Student: The target is a DUF3077 domain-containing protein from Parashewanella.

Target sequence: MPSYAFDLSKNQHVAVRRLMAEVYTKFTLAIRQQHFTCAHKYSGMASALVRVCLVVLNDYELYLMCELLADVLQAQMEYHQYLKAA

Starting nanobody: QVQLQESGGGLVQAGGSLRLSCAASERLSSNSVSGWYRQAPGKEREFVATILSRGRTNYADSVKGRFTISRDNAKNTVYLQMNSLKPEDTAVYYCAAHTLIGGTFYSYWGQGTQVTVSS

Predicted complex (target, then binder):
């Protein structure tokens, strides 16, 4: 059975998980509304979380989850920019 | 539902090499990262190397330049090439994959394979 990636007994993991969920939700809404400048800002926020997890928290588990989030959002930005250019 | 199976562990002399394999029972989504963690006796599990489905890799500082992670998508398999092995690399190595589905992260773990590096 799959399990959650976050260790919910750790306060930092709970907090970062909530921040990442907020970023993902707002990005997704911005894409659906075709507000691509806003979507780009939320993608940038995911990248900032990567830096916070690595540099400030020194937590490689959180870092890798944020890296995955940032990669997913960047891929979606590139996909929509490709469709716009076509 | 995804099952991960490690292979390739064993006993090797310091300076030697091993190649670990992690076979997934099915193709992981493009919104995933796969990789290796290790746990030595009495220590917490630590990140070793990961590869995003789009190819970007990350390495722990302690293994950079010695370990290389790669993926064969046709075989749903991720590899860890371990060169210049040191006794400090002795640990149980776990294959793991993390996916992001609808804003939620999920993890899948293998059972682990022992790597022992003798001096």
């Amino acid at each position: 059975m799959p399990s959650y990636a976050f260790d919910l007994s750790k306060n930092q993991h709970v907090a970062v998980r909530r921040l990442m969920a907020e970023v993902y939700t707002k990005f997704t809404l911005a894409i659906r509304q075709q507000h691509f400048t806003c979507a780009h800002k939320y993608s940038g926020m995911a990248s900032a979380l990567v830096r916070v997890c690595l540099v400030v928290l020194n937590d490689y588990e959180l870092y890798l989850m944020c890296e995955l989030l940032a990669d997913v959002l960047q891929a979606q930005m590139e996909y929509h920019q490709y469709l716009k250019a076509a | 539902q995804v099952q991960l199976q490690e292979s390739g562990g064993g006993l090797v002399q310091a300076g030697g090499s091993l190649r670990l394999s992690c076979a997934a029972s099915e193709r992981l989504s493009s919104n995933s990262v796969s990789g290796w963690y290790r746990q030595a006796p009495g220590k917490e599990r630590e990140f070793v190397a990961t590869i995003l489905s789009r190819g970007r890799t990350n390495y722990a500082d302690s293994v950079k330049g010695r370990f290389t992670i790669s993926r064969d998508n046709a075989k749903n398999t991720v590899y860890l090439q371990m060169n210049s092995l040191k006794p400090e690399d002795t640990a149980v190595y776990y294959c793991a994959a993390h996916t992001l589905i609808g804003g939620t992260f999920y993890s899948y773990w293998g059972q682990g394979t022992q790597v022992t590096v003798s001096s």

All structures and binding effects discussed here are predicted by computation rather than measured.

Numbering each chain sequentially, what does the nanobody mutation V33L do?

Tutor: Val33, in CDR1, rests against the target's Leu68. With leucine, predicted binding is improved, and this design becomes the current lead. Leu33 reaches both Leu64 and Leu68, a helical turn apart, so it probably buries more nonpolar surface.

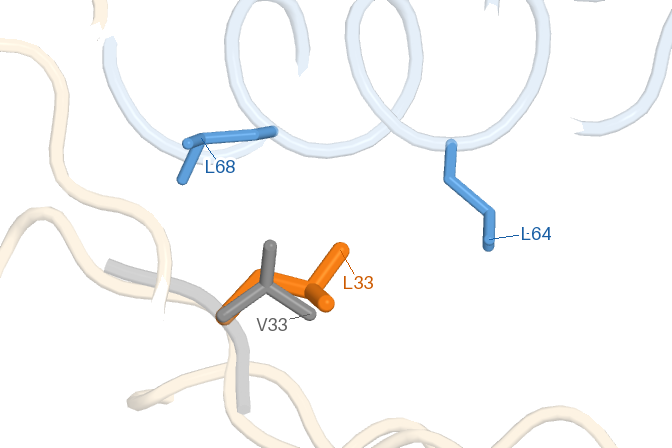
V33L beside target Leu64 and Leu68, with the old side chain gray, the new one orange and target residues blue. Each close-up shows one of several predicted models, with close polar atoms joined by dashes; a bond that most other predictions lack is treated as absent in the text.

Student: What about L33V/T99V?

Tutor: Leu33 spans those two target leucines, while Thr99 in CDR3 only grazes Leu68. The design is predicted to bind more weakly than the current lead. Val99 still grazes Leu68, and Val33 loses Leu64. That loss is a plausible cause, though the mutations are not separated here.

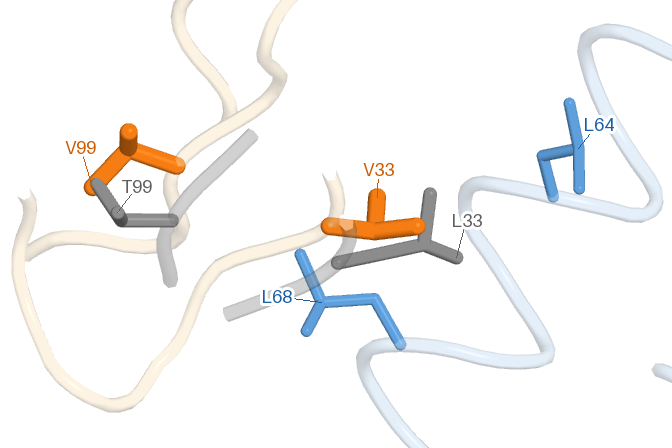
L33V/T99V with target Leu64 and Leu68.

Student: How does L100V fare?

Tutor: Leu100, in CDR3, nestles among the target's Tyr24, Leu68, Leu69 and Val72. Predicted binding is reduced. Valine keeps only Leu68 and seems too short to fill this hydrophobic patch. A new hydrogen bond from binder Asn58 to target Glu67 does not compensate.

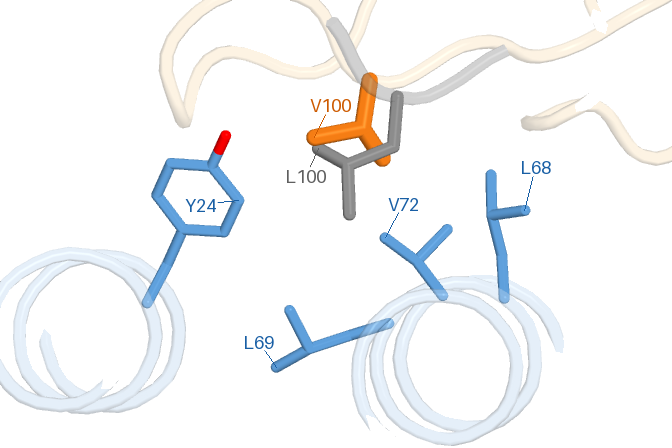
L100V with target Tyr24, Leu68, Leu69 and Val72.

Student: And F105W, further along CDR3?

Tutor: Phe105 lies against the target's Phe6, Met20, Met65 and Leu68. Predicted binding is essentially unchanged, so phenylalanine stays. Tryptophan trades Leu68 for Leu69 and donates a hydrogen bond to the Met65 backbone; the gains and losses may cancel.

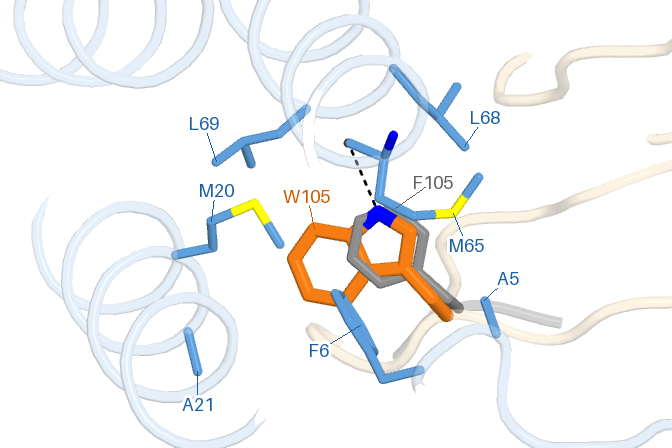
F105W among target Phe6, Met20, Met65, Leu68 and Leu69.

Student: What happens next door with T104E?

Tutor: Thr104 has no lasting contact with the target in the current lead. Predicted binding is stronger with glutamate, which is carried forward alongside Leu33. Glu104 forms a salt bridge with target Arg17. Backbone hydrogen bonds also appear from binder Phe105 and Ser107 to target Ala5 and Ser3, respectively, and binder Tyr106 replaces Trp109 against target Tyr4. The charge pair may hold CDR3 in line with the target's N-terminal segment.

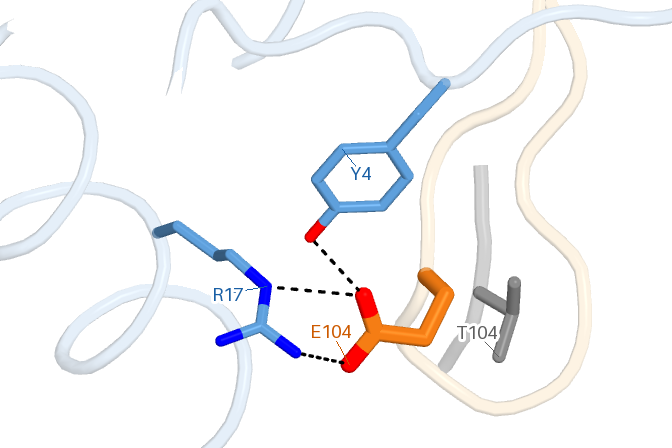
T104E with target Tyr4 and Arg17.

Student: What does N58V do in CDR2?

Tutor: Asn58 hydrogen-bonds to the target's Tyr63. The mutation weakens predicted binding. Valine touches Tyr63, but its side chain cannot make that bond, and binder Leu33 and Leu52 lose target Leu64 and Leu68, respectively. The polar link probably helps seat this face of the nanobody.

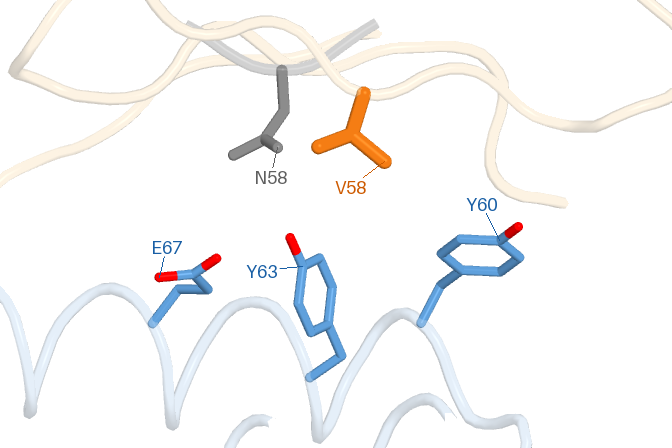
N58V with target Tyr60, Tyr63 and Glu67.

Student: And the pair R56G/H98Y?

Tutor: Arg56 in CDR2 only brushes target Glu67 here, and His98 in CDR3 leans on Met65. Predicted binding is about the same, and neither mutation is kept. Gly56 makes no stable contact, while Tyr98 retains Met65 and adds Ala5. Both changes could be neutral, or they could offset each other.

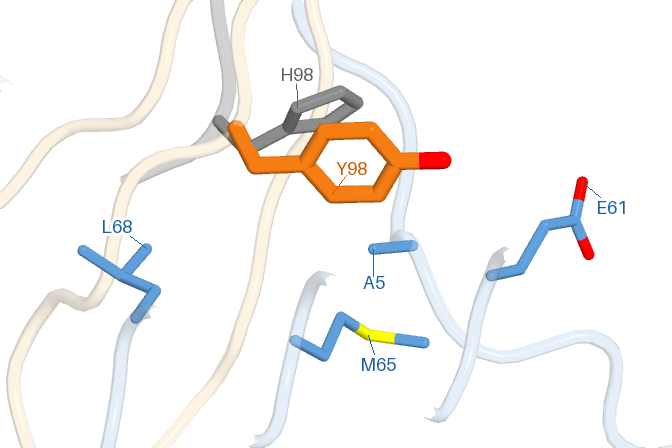
H98Y with target Ala5, Glu61, Met65 and Leu68.

Student: What about G103L?

Tutor: Gly103, in CDR3, is just within reach of the target's Ala21 and Tyr24. This design is predicted to bind far more weakly. Leucine makes fuller contact with both, so the contacts do not explain the drop. Perhaps the loop needs a backbone shape that glycine adopts more easily.

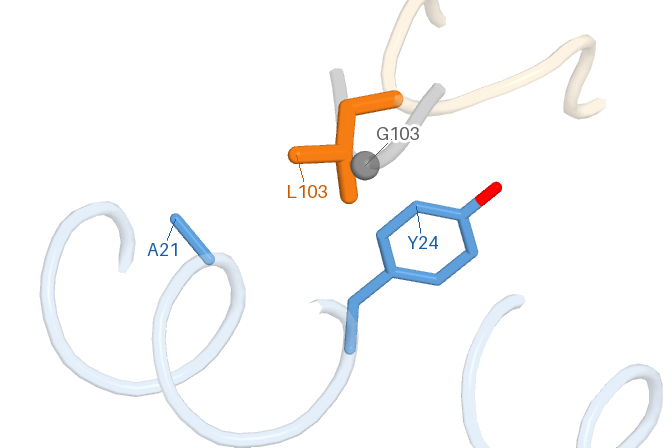
G103L with target Ala21 and Tyr24.

Student: How does N31Y/S107G compare?

Tutor: Asn31 in CDR1 touches target Val72, and Ser107 pairs its backbone with that of target Ser3. Predicted binding is weaker. Tyr31 and Gly107 preserve those interactions, leaving the cause unclear. Tyrosine's bulk or glycine's flexibility could be responsible.

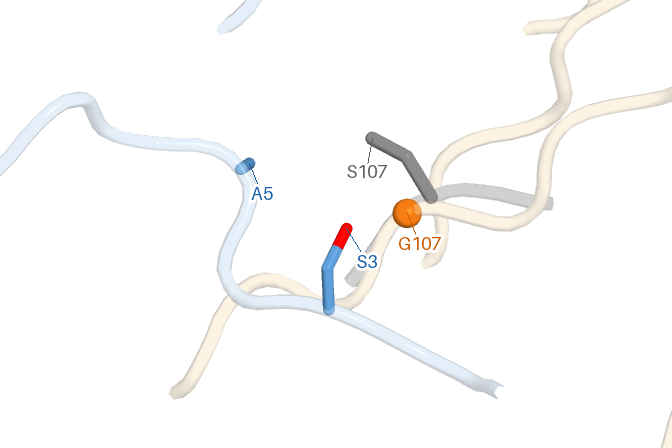
S107G with target Ser3 and Ala5.

Student: What does a charge do, as in L33R?

Tutor: Leu33 covers the target's Leu64 and Leu68. With arginine, predicted binding is reduced. Arg33 touches both and hydrogen-bonds to the Leu64 backbone, but binder Phe105 loses its backbone bond to target Ala5. Placing a charge against nonpolar side chains likely costs more than the new contacts return.

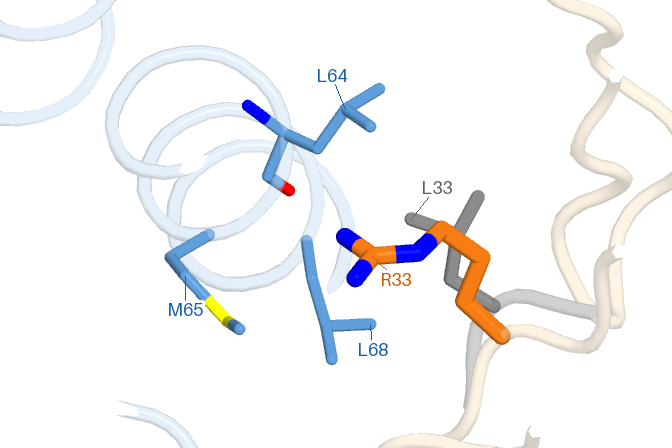
L33R with target Leu64, Met65 and Leu68.

Student: And L33G/Y108K?

Tutor: Leu33 sits on the same leucines, and Tyr108 in CDR3 rests on target Pro2. Predicted binding is greatly reduced. Gly33 scarcely reaches Leu68, Lys108 finds no steady partner, and binder Leu100 loses Leu68 too. Lost hydrophobic contact is the likely reason, though each mutation's share is unknown.

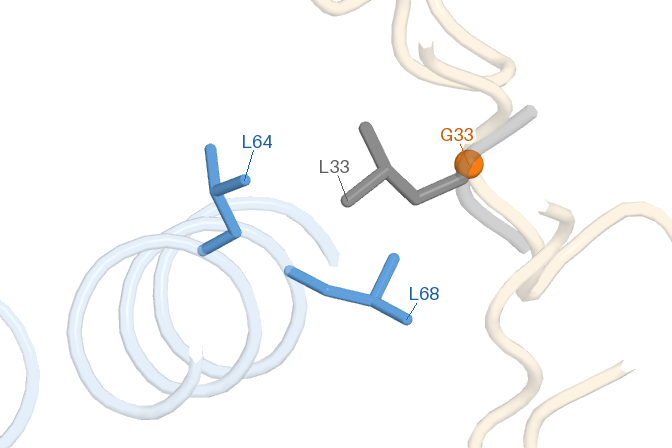
L33G with target Leu64 and Leu68.

Student: What comes of L52I?

Tutor: Leu52, in CDR2, contacts the target's Leu68 and Asp71. The isoleucine design is predicted to bind more weakly. It keeps Asp71 but meets Glu67 instead of Leu68. Branching closer to the backbone apparently steers the side chain away from its nonpolar partner.

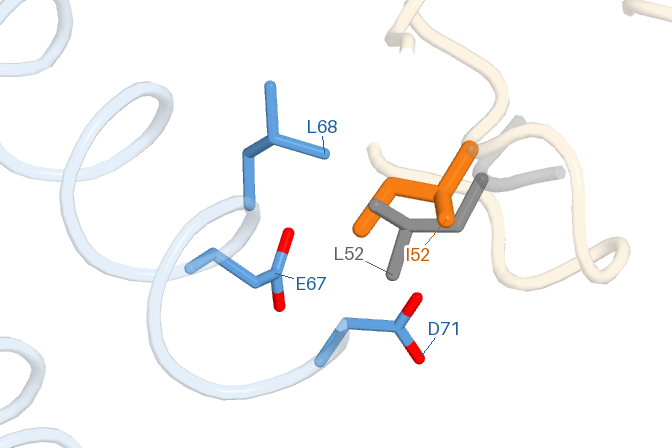
L52I with target Glu67, Leu68 and Asp71.

Student: How about H98I?

Tutor: His98 lies against target Met65. Predicted binding hardly changes, so histidine remains. Isoleucine touches both Met65 and Leu68, which suggests that side chains of quite different chemistry can cover this spot.

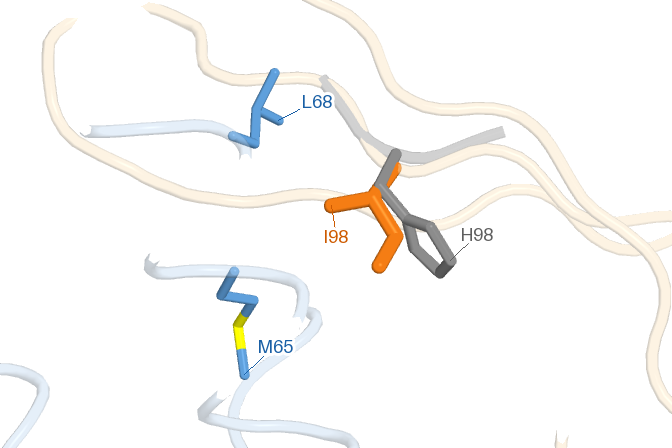
H98I with target Met65 and Leu68.

Student: What does T50P do?

Tutor: Thr50, in CDR2, touches the target's Leu64. Predicted binding is weaker. Proline keeps that contact, but binder Leu52 shifts from target Leu68 and Asp71 to Glu67. With its constrained ring and missing backbone NH, proline may distort the strand that positions Leu52.

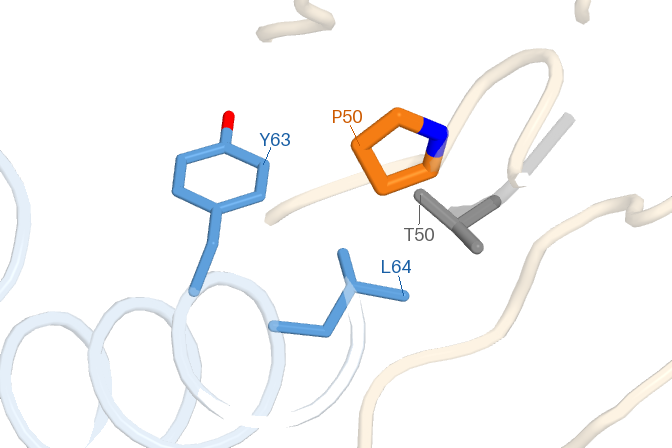
T50P with target Tyr63 and Leu64.

Student: And T99V/F105I?

Tutor: Thr99 skims target Leu68. Phe105 contacts Phe6, Met20, Met65 and Leu68, with a backbone bond to Ala5. This design is predicted to bind more tightly, and both mutations join the current lead. Ile105 keeps all those interactions and also nestles against Ala5, while Val99 still only skims Leu68. Isoleucine may fit the hydrophobic site better, or valine may support the loop; neither can be credited alone.

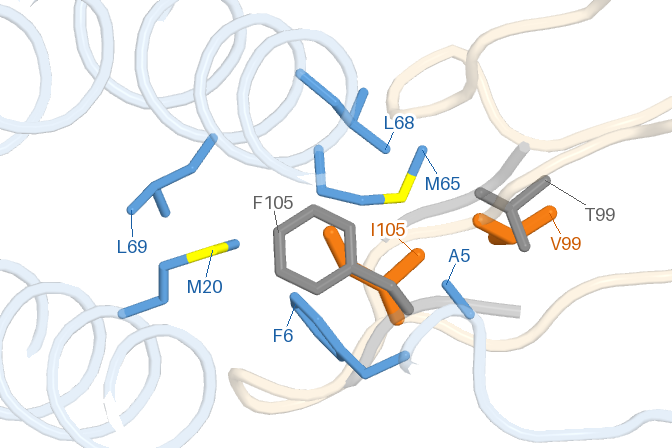
T99V/F105I with target Ala5, Phe6, Met20, Met65 and Leu68.

Student: From there, what does V99G do?

Tutor: Val99 has only that glancing contact with target Leu68. Predicted binding is much weaker. Gly99 grazes Leu68 as well, but the interface rearranges: binder Leu33 and Thr50 leave target Leu64 for Tyr4, and framework Phe47 loses target Tyr60. A branched residue such as threonine or valine probably braces CDR3 here.

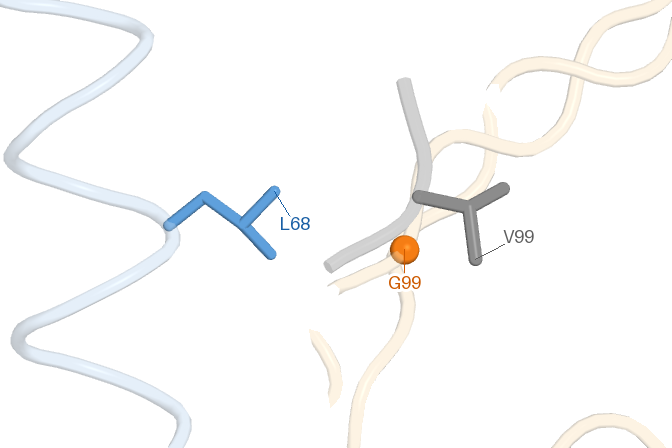
V99G with target Leu68.

Student: What about H98A/I105F?

Tutor: His98 touches target Met65, and Ile105 contacts Ala5, Phe6, Met20, Met65 and Leu68. Predicted binding is sharply reduced. Ala98 still reaches Met65, while Phe105 keeps the backbone bond to Ala5 but trades its other contact there for Leu69. These modest shifts hardly explain so large a drop, and either mutation could contribute.

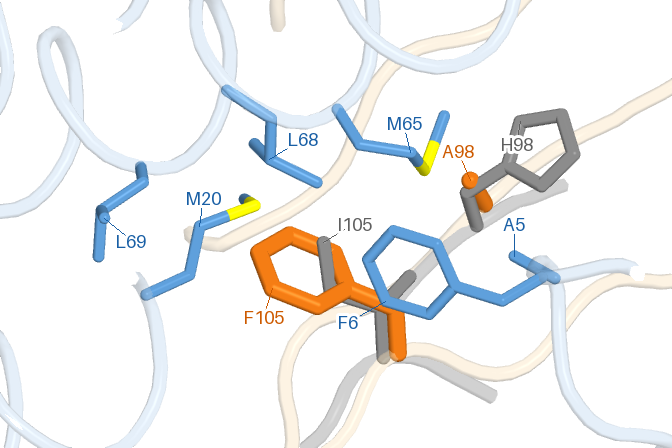
H98A/I105F with target Ala5, Phe6, Met20, Met65, Leu68 and Leu69.

Student: And R56G by itself?

Tutor: In the current lead, Arg56 forms a salt bridge with target Glu67. Predicted binding is roughly unchanged, and arginine stays. Glycine loses that bridge, and the one between binder Arg54 and target Glu78 also disappears. These charge pairs may add little because water competes for them.

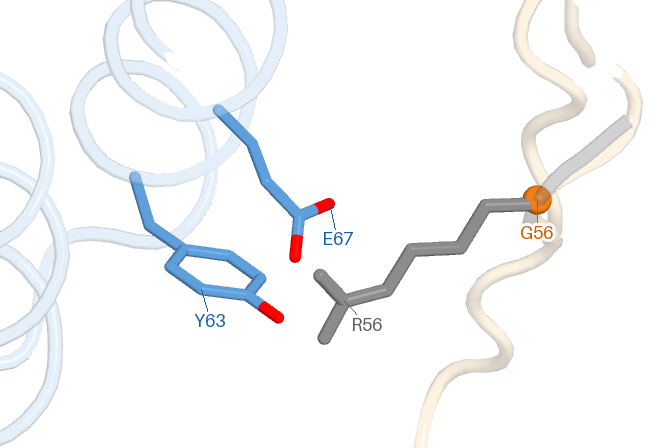
R56G with target Tyr63 and Glu67.

Student: Which design is best overall?

Tutor: The one carrying V33L/T99V/T104E/F105I. It is predicted to bind far more tightly than the starting nanobody, and its interface is modelled with confidence.

Its sequence is: QVQLQESGGGLVQAGGSLRLSCAASERLSSNSLSGWYRQAPGKEREFVATILSRGRTNYADSVKGRFTISRDNAKNTVYLQMNSLKPEDTAVYYCAAHVLIGGEIYSYWGQGTQVTVSS

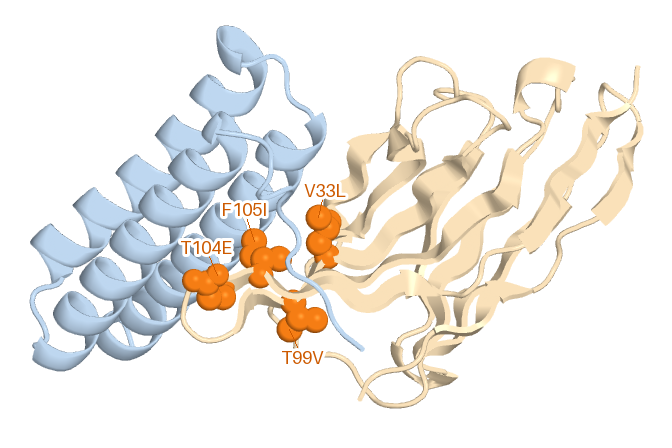
The final complex, with the target pale blue, the binder pale orange and side chains that differ from the start as orange spheres.

Student: So what does this target want from a binder?

Tutor: The predictions favor well-fitted nonpolar side chains around the target helix bearing Leu64, Met65 and Leu68. On the binder, that means leucine at 33, 52 and 100, and a substantial hydrophobic residue at 105, with Ile105 plus Val99 the best combination seen. They also favor Glu104 facing target Arg17, Asn58 hydrogen-bonding to target Tyr63, and a CDR3 backbone paired with target Ser3 and Ala5. Binder Arg56 appears dispensable, and position 98 accepts histidine, isoleucine or, at least alongside R56G, tyrosine.

The predictions disfavor shortening binder Leu33 or Leu100, putting arginine at 33, changing the branching at 52 or placing proline at 50. They also argue against glycine at 99 and leucine in place of Gly103, positions that hardly touch the target but probably shape the loop that does.